The target is the toxin CcdB from Gammaproteobacteria.

Target sequence: MSQFCAYKNPNPATRTQYPYLLDIQSGLLSELRTTIVIPLTPSKMAAQISLSRLNPTFILDGESFTAMTQDLAGVDRKQLGVQAYDLTSQRADITAAVDFVLSGI

Starting minibinder sequence: MLEKLLRYYRNPATRRRFREIAERLIRLLRRRGLSAFAPSANSARSLEEFVFQLAAWFFEQHS

Backbone model:
């Protein structure tokens, strides 16, 4: 399992709105059955949020996606599809967004 | 389960700070609820585990 990698969302009920799930879980906890993901939504569907520190954006194969950090959740690792992108180079923006959610102000 | 994971933090001050972070996260998450996009992730059984995973992540990024 790779921290800061985006996985395809295989759940047909949610994958139109959230095509990718960004895994942020520590490698030290890789033995756990569940991981923490941030859902990524196409930026066109999240237009009012695109510049917020809470919701950073990423270009994936020419399309912009917005991290819906406030919707982070624990999921069973079996509910992740294939690994599609490595966003490790964006770690600082991802970390800042999660810090903002967790610190409250 | 929480005590199993706390074994990774042998320093007593580290364990205490970790517990403080986890307690704040429990309070925050109860106010916000869990995301609807992954309801099967779920929820009651996994809330303590979820809080621990977030706290460990936070500690990793800031230690």
């Amino acid at each position: 399992m790779s921290q800061f990698c985006a996985y395809k969302n295989p759940n047909p009920a949610t994958r139109t709105q959230y095509p990718y799930l960004l895994d942020i879980q520590s490698g030290l906890l890789s033995e756990l059955r569940t991981t923490i993901v941030i859902p990524l939504t196409p930026s066109k569907m999240a237009a009012q949020i695109s510049l917020s520190r809470l919701n950073p954006t990423f270009i994936l194969d020419g399309e912009s996606f917005t991290a819906m950090t406030q919707d982070l959740a624990g999921v069973d690792r079996k509910q992740l599809g294939v690994q599609a992108y490595d966003l490790t180079s964006q770690r600082a923006d991802i970390t800042a967004a999660v810090d903002f959610v967790l610190s409250g102000i | 389960m929480l005590e199993k994971l706390l074994r990774y933090y042998r320093n007593p001050a580290t364990r205490r700070r970790f517990r403080e972070i986890a307690e704040r996260l429990i309070r925050l998450l109860r106010r916000r609820g869990l995301s609807a996009f992954a309801p099967s992730a779920n929820s009651a059984r996994s809330l303590e585990e979820f809080v621990f995973q977030l706290a460990a992540w936070f500690f990793e990024q800031h230690s």

All structures and binding outcomes here are computational predictions, and none comes from an assay.

## Trial 1

With Q53Y/E60D, the binder is expected to bind less tightly than the starting design, which remains the current lead. Binder Q53 hydrogen-bonds to target Q25 and T34, while binder E60 hydrogen-bonds to target Q3 and S26. The variant cannot be placed reliably. Tyrosine may be too bulky for its site, or aspartate too short to reach its partners.

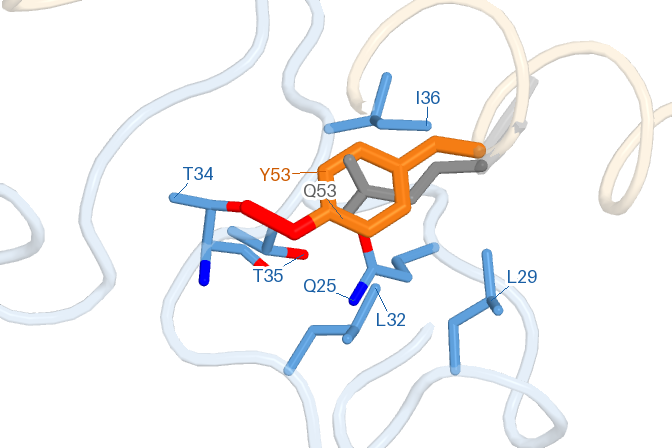
Q53Y beside target Q25, L32, T34 and I36, with the old side chain gray, the new one orange and target residues blue. In every panel, a dashed line is a polar contact in that particular model; the discussion ignores those that don't recur across predictions.

## Trial 2

Judged against the current lead, the L2R/S43D variant's predicted hold on the target is far firmer, and both substitutions are carried forward. Neither original residue has a steady contact. Binder R2 now forms a salt bridge with target E31, while D43 still has no lasting partner. The pose also shifts: binder I21 replaces L25 and L28 against target L102, and binder L29 meets target D71. The charge pairing plausibly helps, but its effect cannot be separated from S43D or the shift.

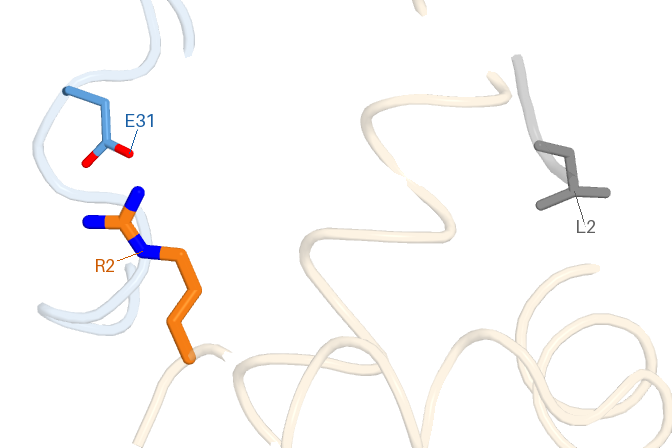
L2R beside target E31, with the old binder laid onto the new pose.

## Trial 3

Engineered into the current lead, I21Y/E49Y/E60D is predicted to loosen binding greatly and is not kept. In the lead, binder I21 lies against target L102, E49 hydrogen-bonds to target T34, and E60 bonds to target Q3 and S26. No dependable pose emerges for the variant. The recurrence of E60D suggests that glutamate's reach matters, though either tyrosine could also crowd the interface.

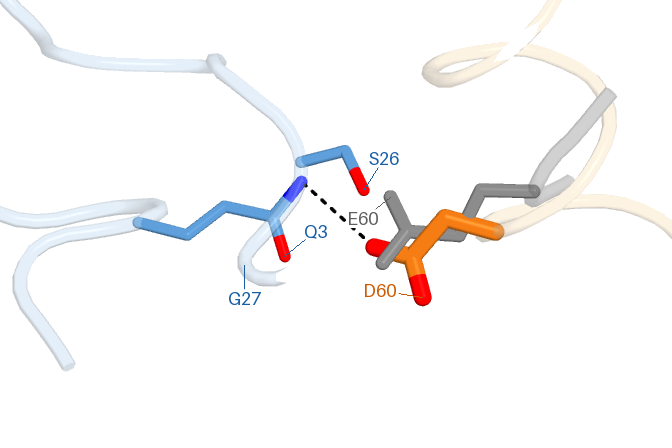
E60D beside target Q3, S26 and G27.

## Trial 4

Against the current lead, L5I/L28H/A38S likely wins on predicted binding and becomes the new lead. Binder L28 only grazes target Q70, whereas H28 rests against Q70 and D71 and hydrogen-bonds to D71. Binder S38 adds a bond to the target G74 backbone, which alanine's side chain cannot make. Binder I5 gives up most of leucine's contact with target L28.

Elsewhere, binder R32 gains a bond to target Y18, E49 bonds to the target T34 backbone, and binder P39 meets target V75. Better polar pairing probably explains the gain, although no substitution is tested alone.

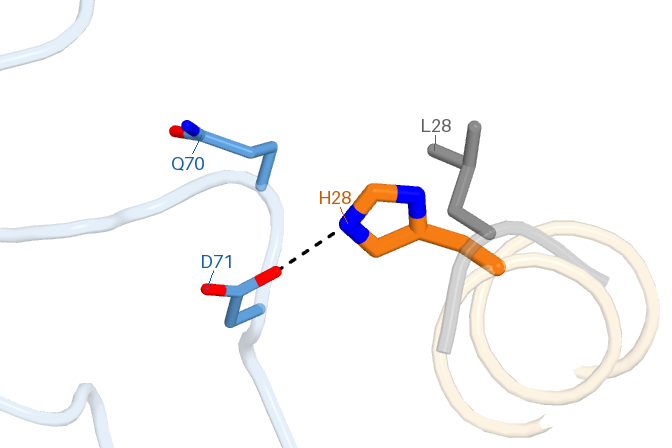
L28H beside target Q70 and D71.

## Trial 5

When A36P/A55L/F58Y is introduced into the current lead, predicted binding declines sharply, and the lead stands. Binder positions 36 and 55 have no steady target contact before or after, and Y58 touches target L102 as F58 does. These contacts do not explain the loss. Proline or the larger leucine may distort the binder, which would fit the loss of binder P39's contact with target V75 and E49's bond to the target T34 backbone.

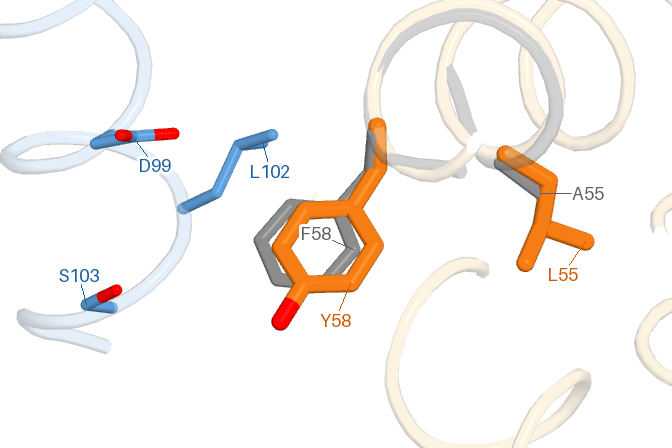
F58Y and A55L with target D99, L102 and S103.

## Trial 6

The F37W/F52Y/A56T variant is a weaker predicted binder than the current lead and is set aside. Binder F37 touches target A13 and T14, and its backbone bonds to target Q79. W37 keeps T14 and reaches target L21, A73 and V75, but lacks that bond. Binder Y52 retains contact with target L29, and T56 strengthens its own. Binder S38 and E49 lose their bonds to the target backbone, so the added bulk may displace useful polar contacts.

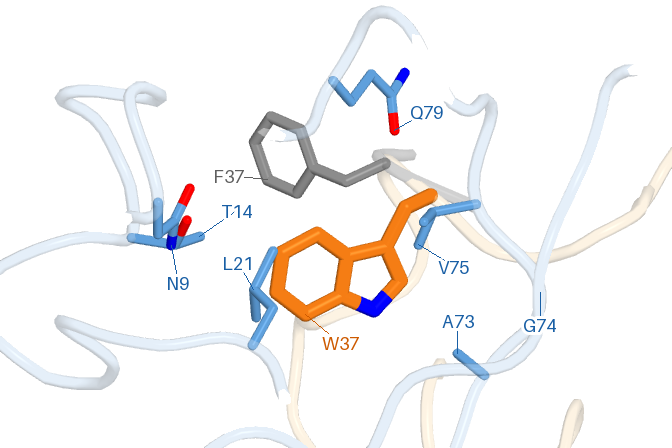
F37W among target T14, L21, A73, V75 and Q79.

## Trial 7

With F37L/P39V/F58Y, the binder is expected to bind about as tightly, and the current lead is retained. Binder L37 trades the contacts with target A13, T14 and Q79 for target Y18, P39 and A73. Binder V39 still touches target V75 and adds a backbone hydrogen bond with target G74, using an amide hydrogen that proline lacks. Binder Y58 stays against target L102.

Binder D43 gains a salt bridge with target R33, while R32 loses its bond to target Y18. Gains and losses may cancel. The tie also suggests that F58Y is not the main problem in trial 5.

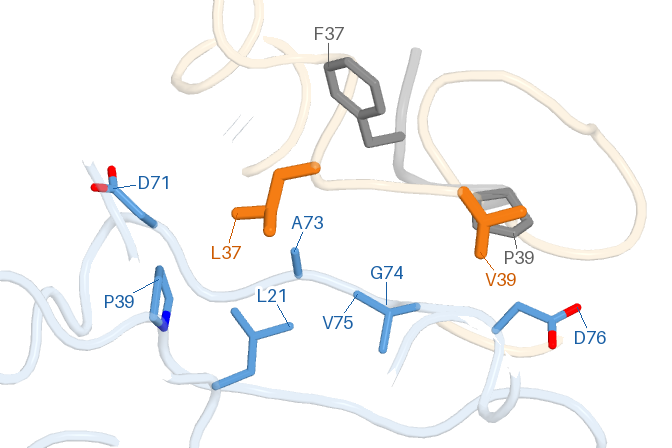
F37L and P39V near target L21, P39, A73, G74 and V75.

## Trial 8

Judged against the current lead, the R24A/L54A variant's predicted hold is far looser, so it is dropped. Alanine cannot reproduce the bond from binder R24 to the target V101 backbone. Binder L54 only brushes target I36, L72 and L102, but may support the binder's own hydrophobic core. The variant has no reliable pose, and either truncation could be responsible.

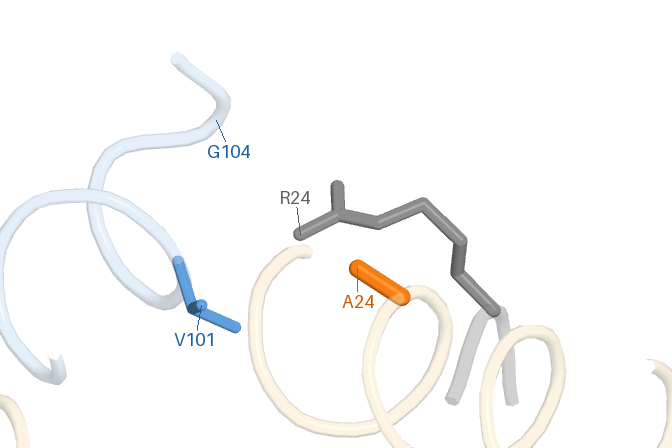
R24A near target V101 and G104, with the variant laid onto the earlier design's pose.

## Trial 9

Engineered into the current lead, S46A/W57L is predicted to loosen binding and is not adopted. Binder A46 loses serine's hydrogen bond to target R33. Binder L57 preserves hydrophobic contact with target I24, V98 and L102, but loses target T95 and the bond from tryptophan's ring nitrogen to the I24 backbone. A new bond from binder R17 to the target L102 backbone apparently does not compensate.

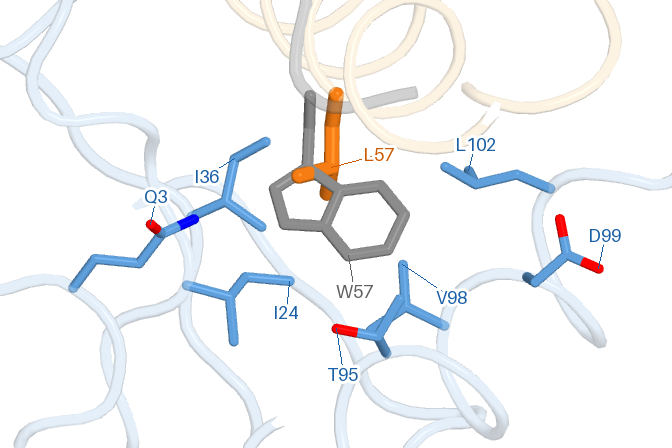
W57L among target I24, T95, V98 and L102.

## Trial 10

Against the current lead, F37L/W57L likely loses on predicted binding, leaving the lead unchanged. Binder L37 moves from target A13, T14 and Q79 to target L21 and V75. Binder L57 again lacks the bond to the target I24 backbone and the contact with T95. Since F37L is part of the tie in trial 7, W57L is the likelier cause.

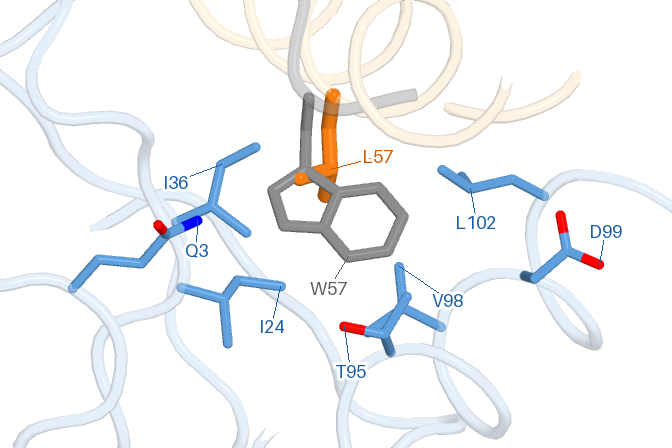
W57L with target I24, I36, T95 and V98.

## Trial 11

When L29H/W57L is introduced into the current lead, predicted binding declines, and neither substitution is kept. Binder H29 retains leucine's contact with target A73 and exchanges target D71 for a bond to the L72 backbone. Binder L57 shows the same deficits as before. Its poor showing with different partners suggests that this site prefers tryptophan, which combines a broad nonpolar face with a hydrogen-bond donor.

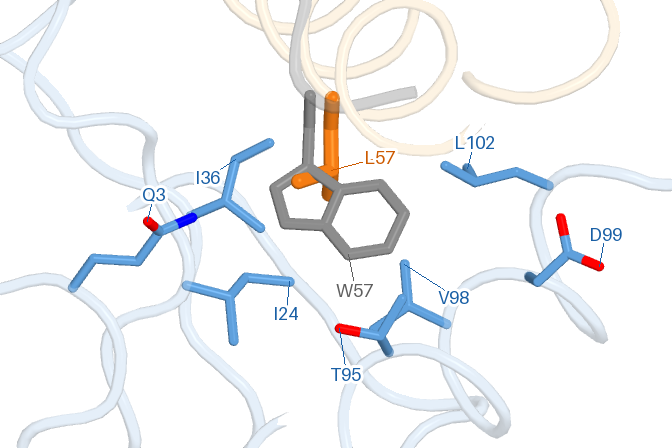
W57L near target I24, T95, D99 and L102.

## Trial 12

The I5W/F37Y/L54E variant is a much weaker predicted binder than the current lead, which stays in place. Binder I5 and L54 make only glancing target contacts, while F37 sits against target A13 and T14. The variant's pose is too uncertain to assign new contacts. A charge in the nonpolar surroundings of position 54 is a plausible liability, but the aromatic substitutions may contribute.

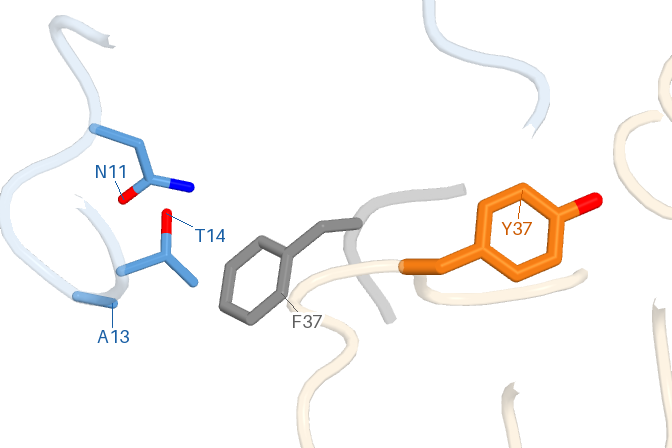
F37Y near target N11, A13 and T14, with the variant laid onto the earlier design's pose.

## Trial 13

With R32K/S40N/Q53E, the binder is expected to bind less tightly, and the current lead stands. Binder K32 keeps the salt bridge with target D71 but loses arginine's bond to target Y18. Binder N40 loses serine's faint contact with target G74. Binder E53 still bonds to target Q25 and T34, but no longer to the T34 backbone, probably because glutamate lacks glutamine's amide donor. Binder S38 and E49 also lose their bonds to the target backbone.

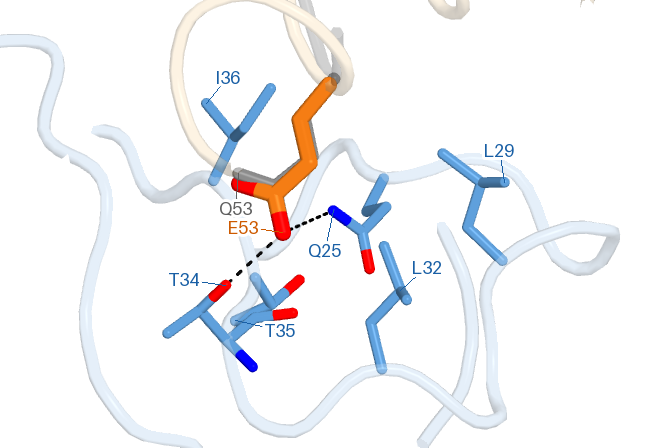
Q53E among target Q25, L32, T34 and I36.

## Trial 14

Judged against the current lead, the R17Y/L34M/L54K variant's predicted hold is far looser, and it is discarded. In the lead, binder R17 grazes target L102 and S103, and binder L34 rests against target Y18. The variant cannot be positioned with confidence. Lysine joins alanine and glutamate among replacements for binder L54 that accompany large losses, suggesting a structural role for this leucine.

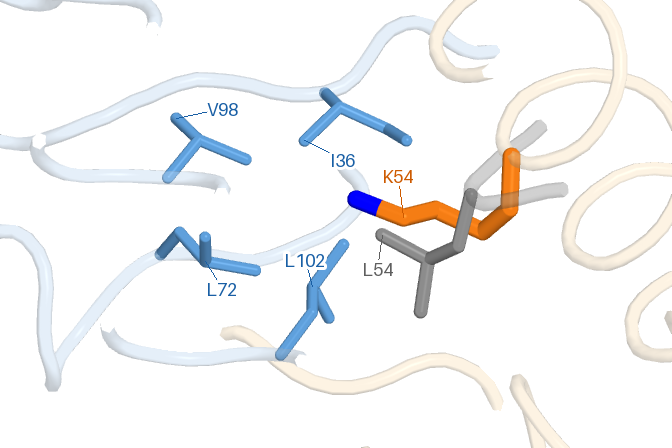
L54K near target I36, L72, V98 and L102.

## Trial 15

Engineered into the current lead, R32V/S46G/F52W is predicted to loosen binding greatly and is not carried forward. Binder V32 scarcely reaches target D71, losing both the salt bridge and the bond to target Y18. Binder G46 loses the bond to target R33 and may destabilize its helix. Binder W52 keeps phenylalanine's contact with target L29. The missing polar interactions, including the bonds from binder S38 and E49 to the target backbone, probably account for much of the loss.

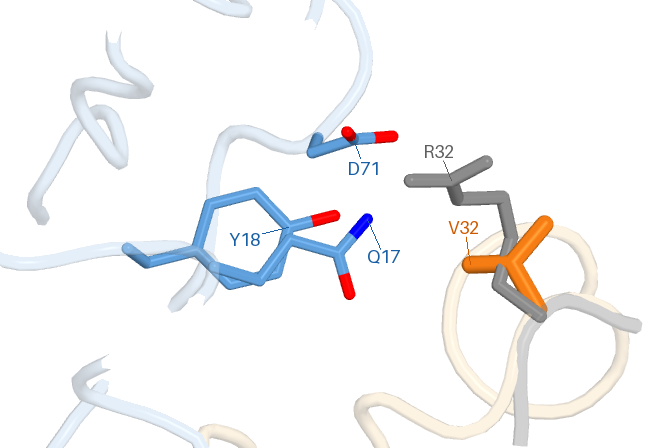
R32V beside target Q17, Y18 and D71.

## Trial 16

Against the current lead, E49P/L54T/Q61N likely loses heavily on predicted binding, so the lead is unchanged. Binder E49 bonds to target T34 and touches target L32, while binder Q61 lies against target T95. No trustworthy pose is found for the variant. Proline cannot make glutamate's side-chain bonds and may disturb the third helix. The replacement of binder L54 and the shortening of Q61 could add to the effect.

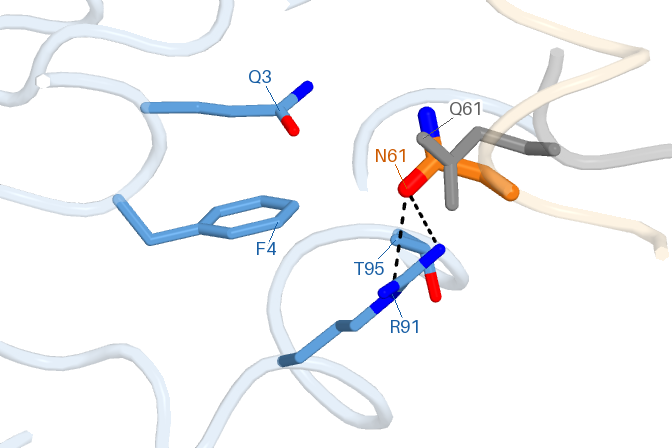
Q61N near target Q3, F4, R91 and T95.

## Trial 17

When L29D/L34V is introduced into the current lead, predicted binding declines steeply, and the lead is retained. Binder L29 lies against target D71 and A73, whereas D29 places a negative charge close to D71. The shorter binder V34 nearly loses contact with target Y18. Charge repulsion and poorer packing are both plausible causes.

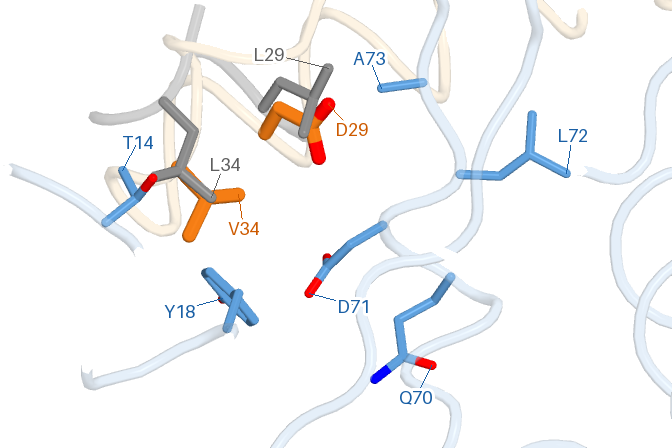
L29D and L34V near target Y18, Q70, D71 and A73.

## Overall design and target preferences

The best design comes from trial 4. It carries L2R/L5I/L28H/A38S/S43D, has a confidently modelled interface, and is predicted to bind far more tightly than the starting design.

Final sequence: MREKILRYYRNPATRRRFREIAERLIRHLRRRGLSAFSPSANDARSLEEFVFQLAAWFFEQHS

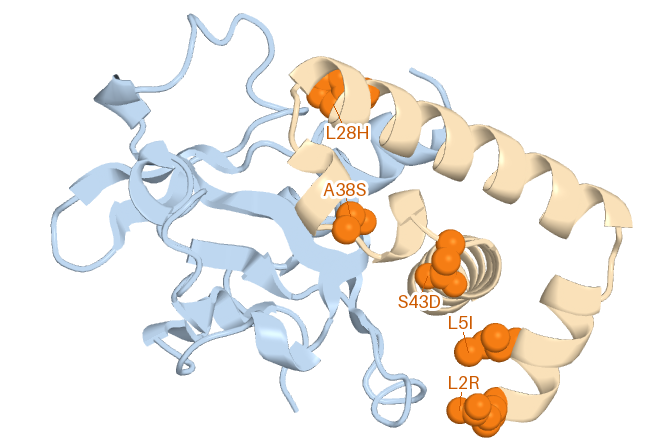
The final complex, with the target pale blue, the binder pale orange and side chains that differ from the start as orange spheres.

The predictions favor positive charges or hydrogen-bond donors facing the target's acidic residues: binder R2 at target E31, and binder H28 and R32 at target D71. Arginine at binder position 32 also reaches target Y18. Bonds to the target backbone appear valuable, from binder R24 to V101, S38 to G74, E49 and Q53 to T34, and W57 to I24. Binder S46 supplies a small polar partner for target R33, and E60 has the length to reach target Q3 and S26.

Nonpolar contact is favored from binder W57 against target I24, V98 and L102, with binder I21 and F58 also covering L102. Binder F50 lies against target I36 and A73, F52 against target L29, and L34 against target Y18. Binder L54 seems worth preserving despite its slight contact, while F37L/P39V/F58Y appears tolerated as a set.

The predictions disfavor an acidic side chain beside target D71, leucine in place of binder W57, small or polar residues at binder position 54, and new prolines at positions 36 and 49. Because every trial combines substitutions, these preferences for individual positions remain inferences.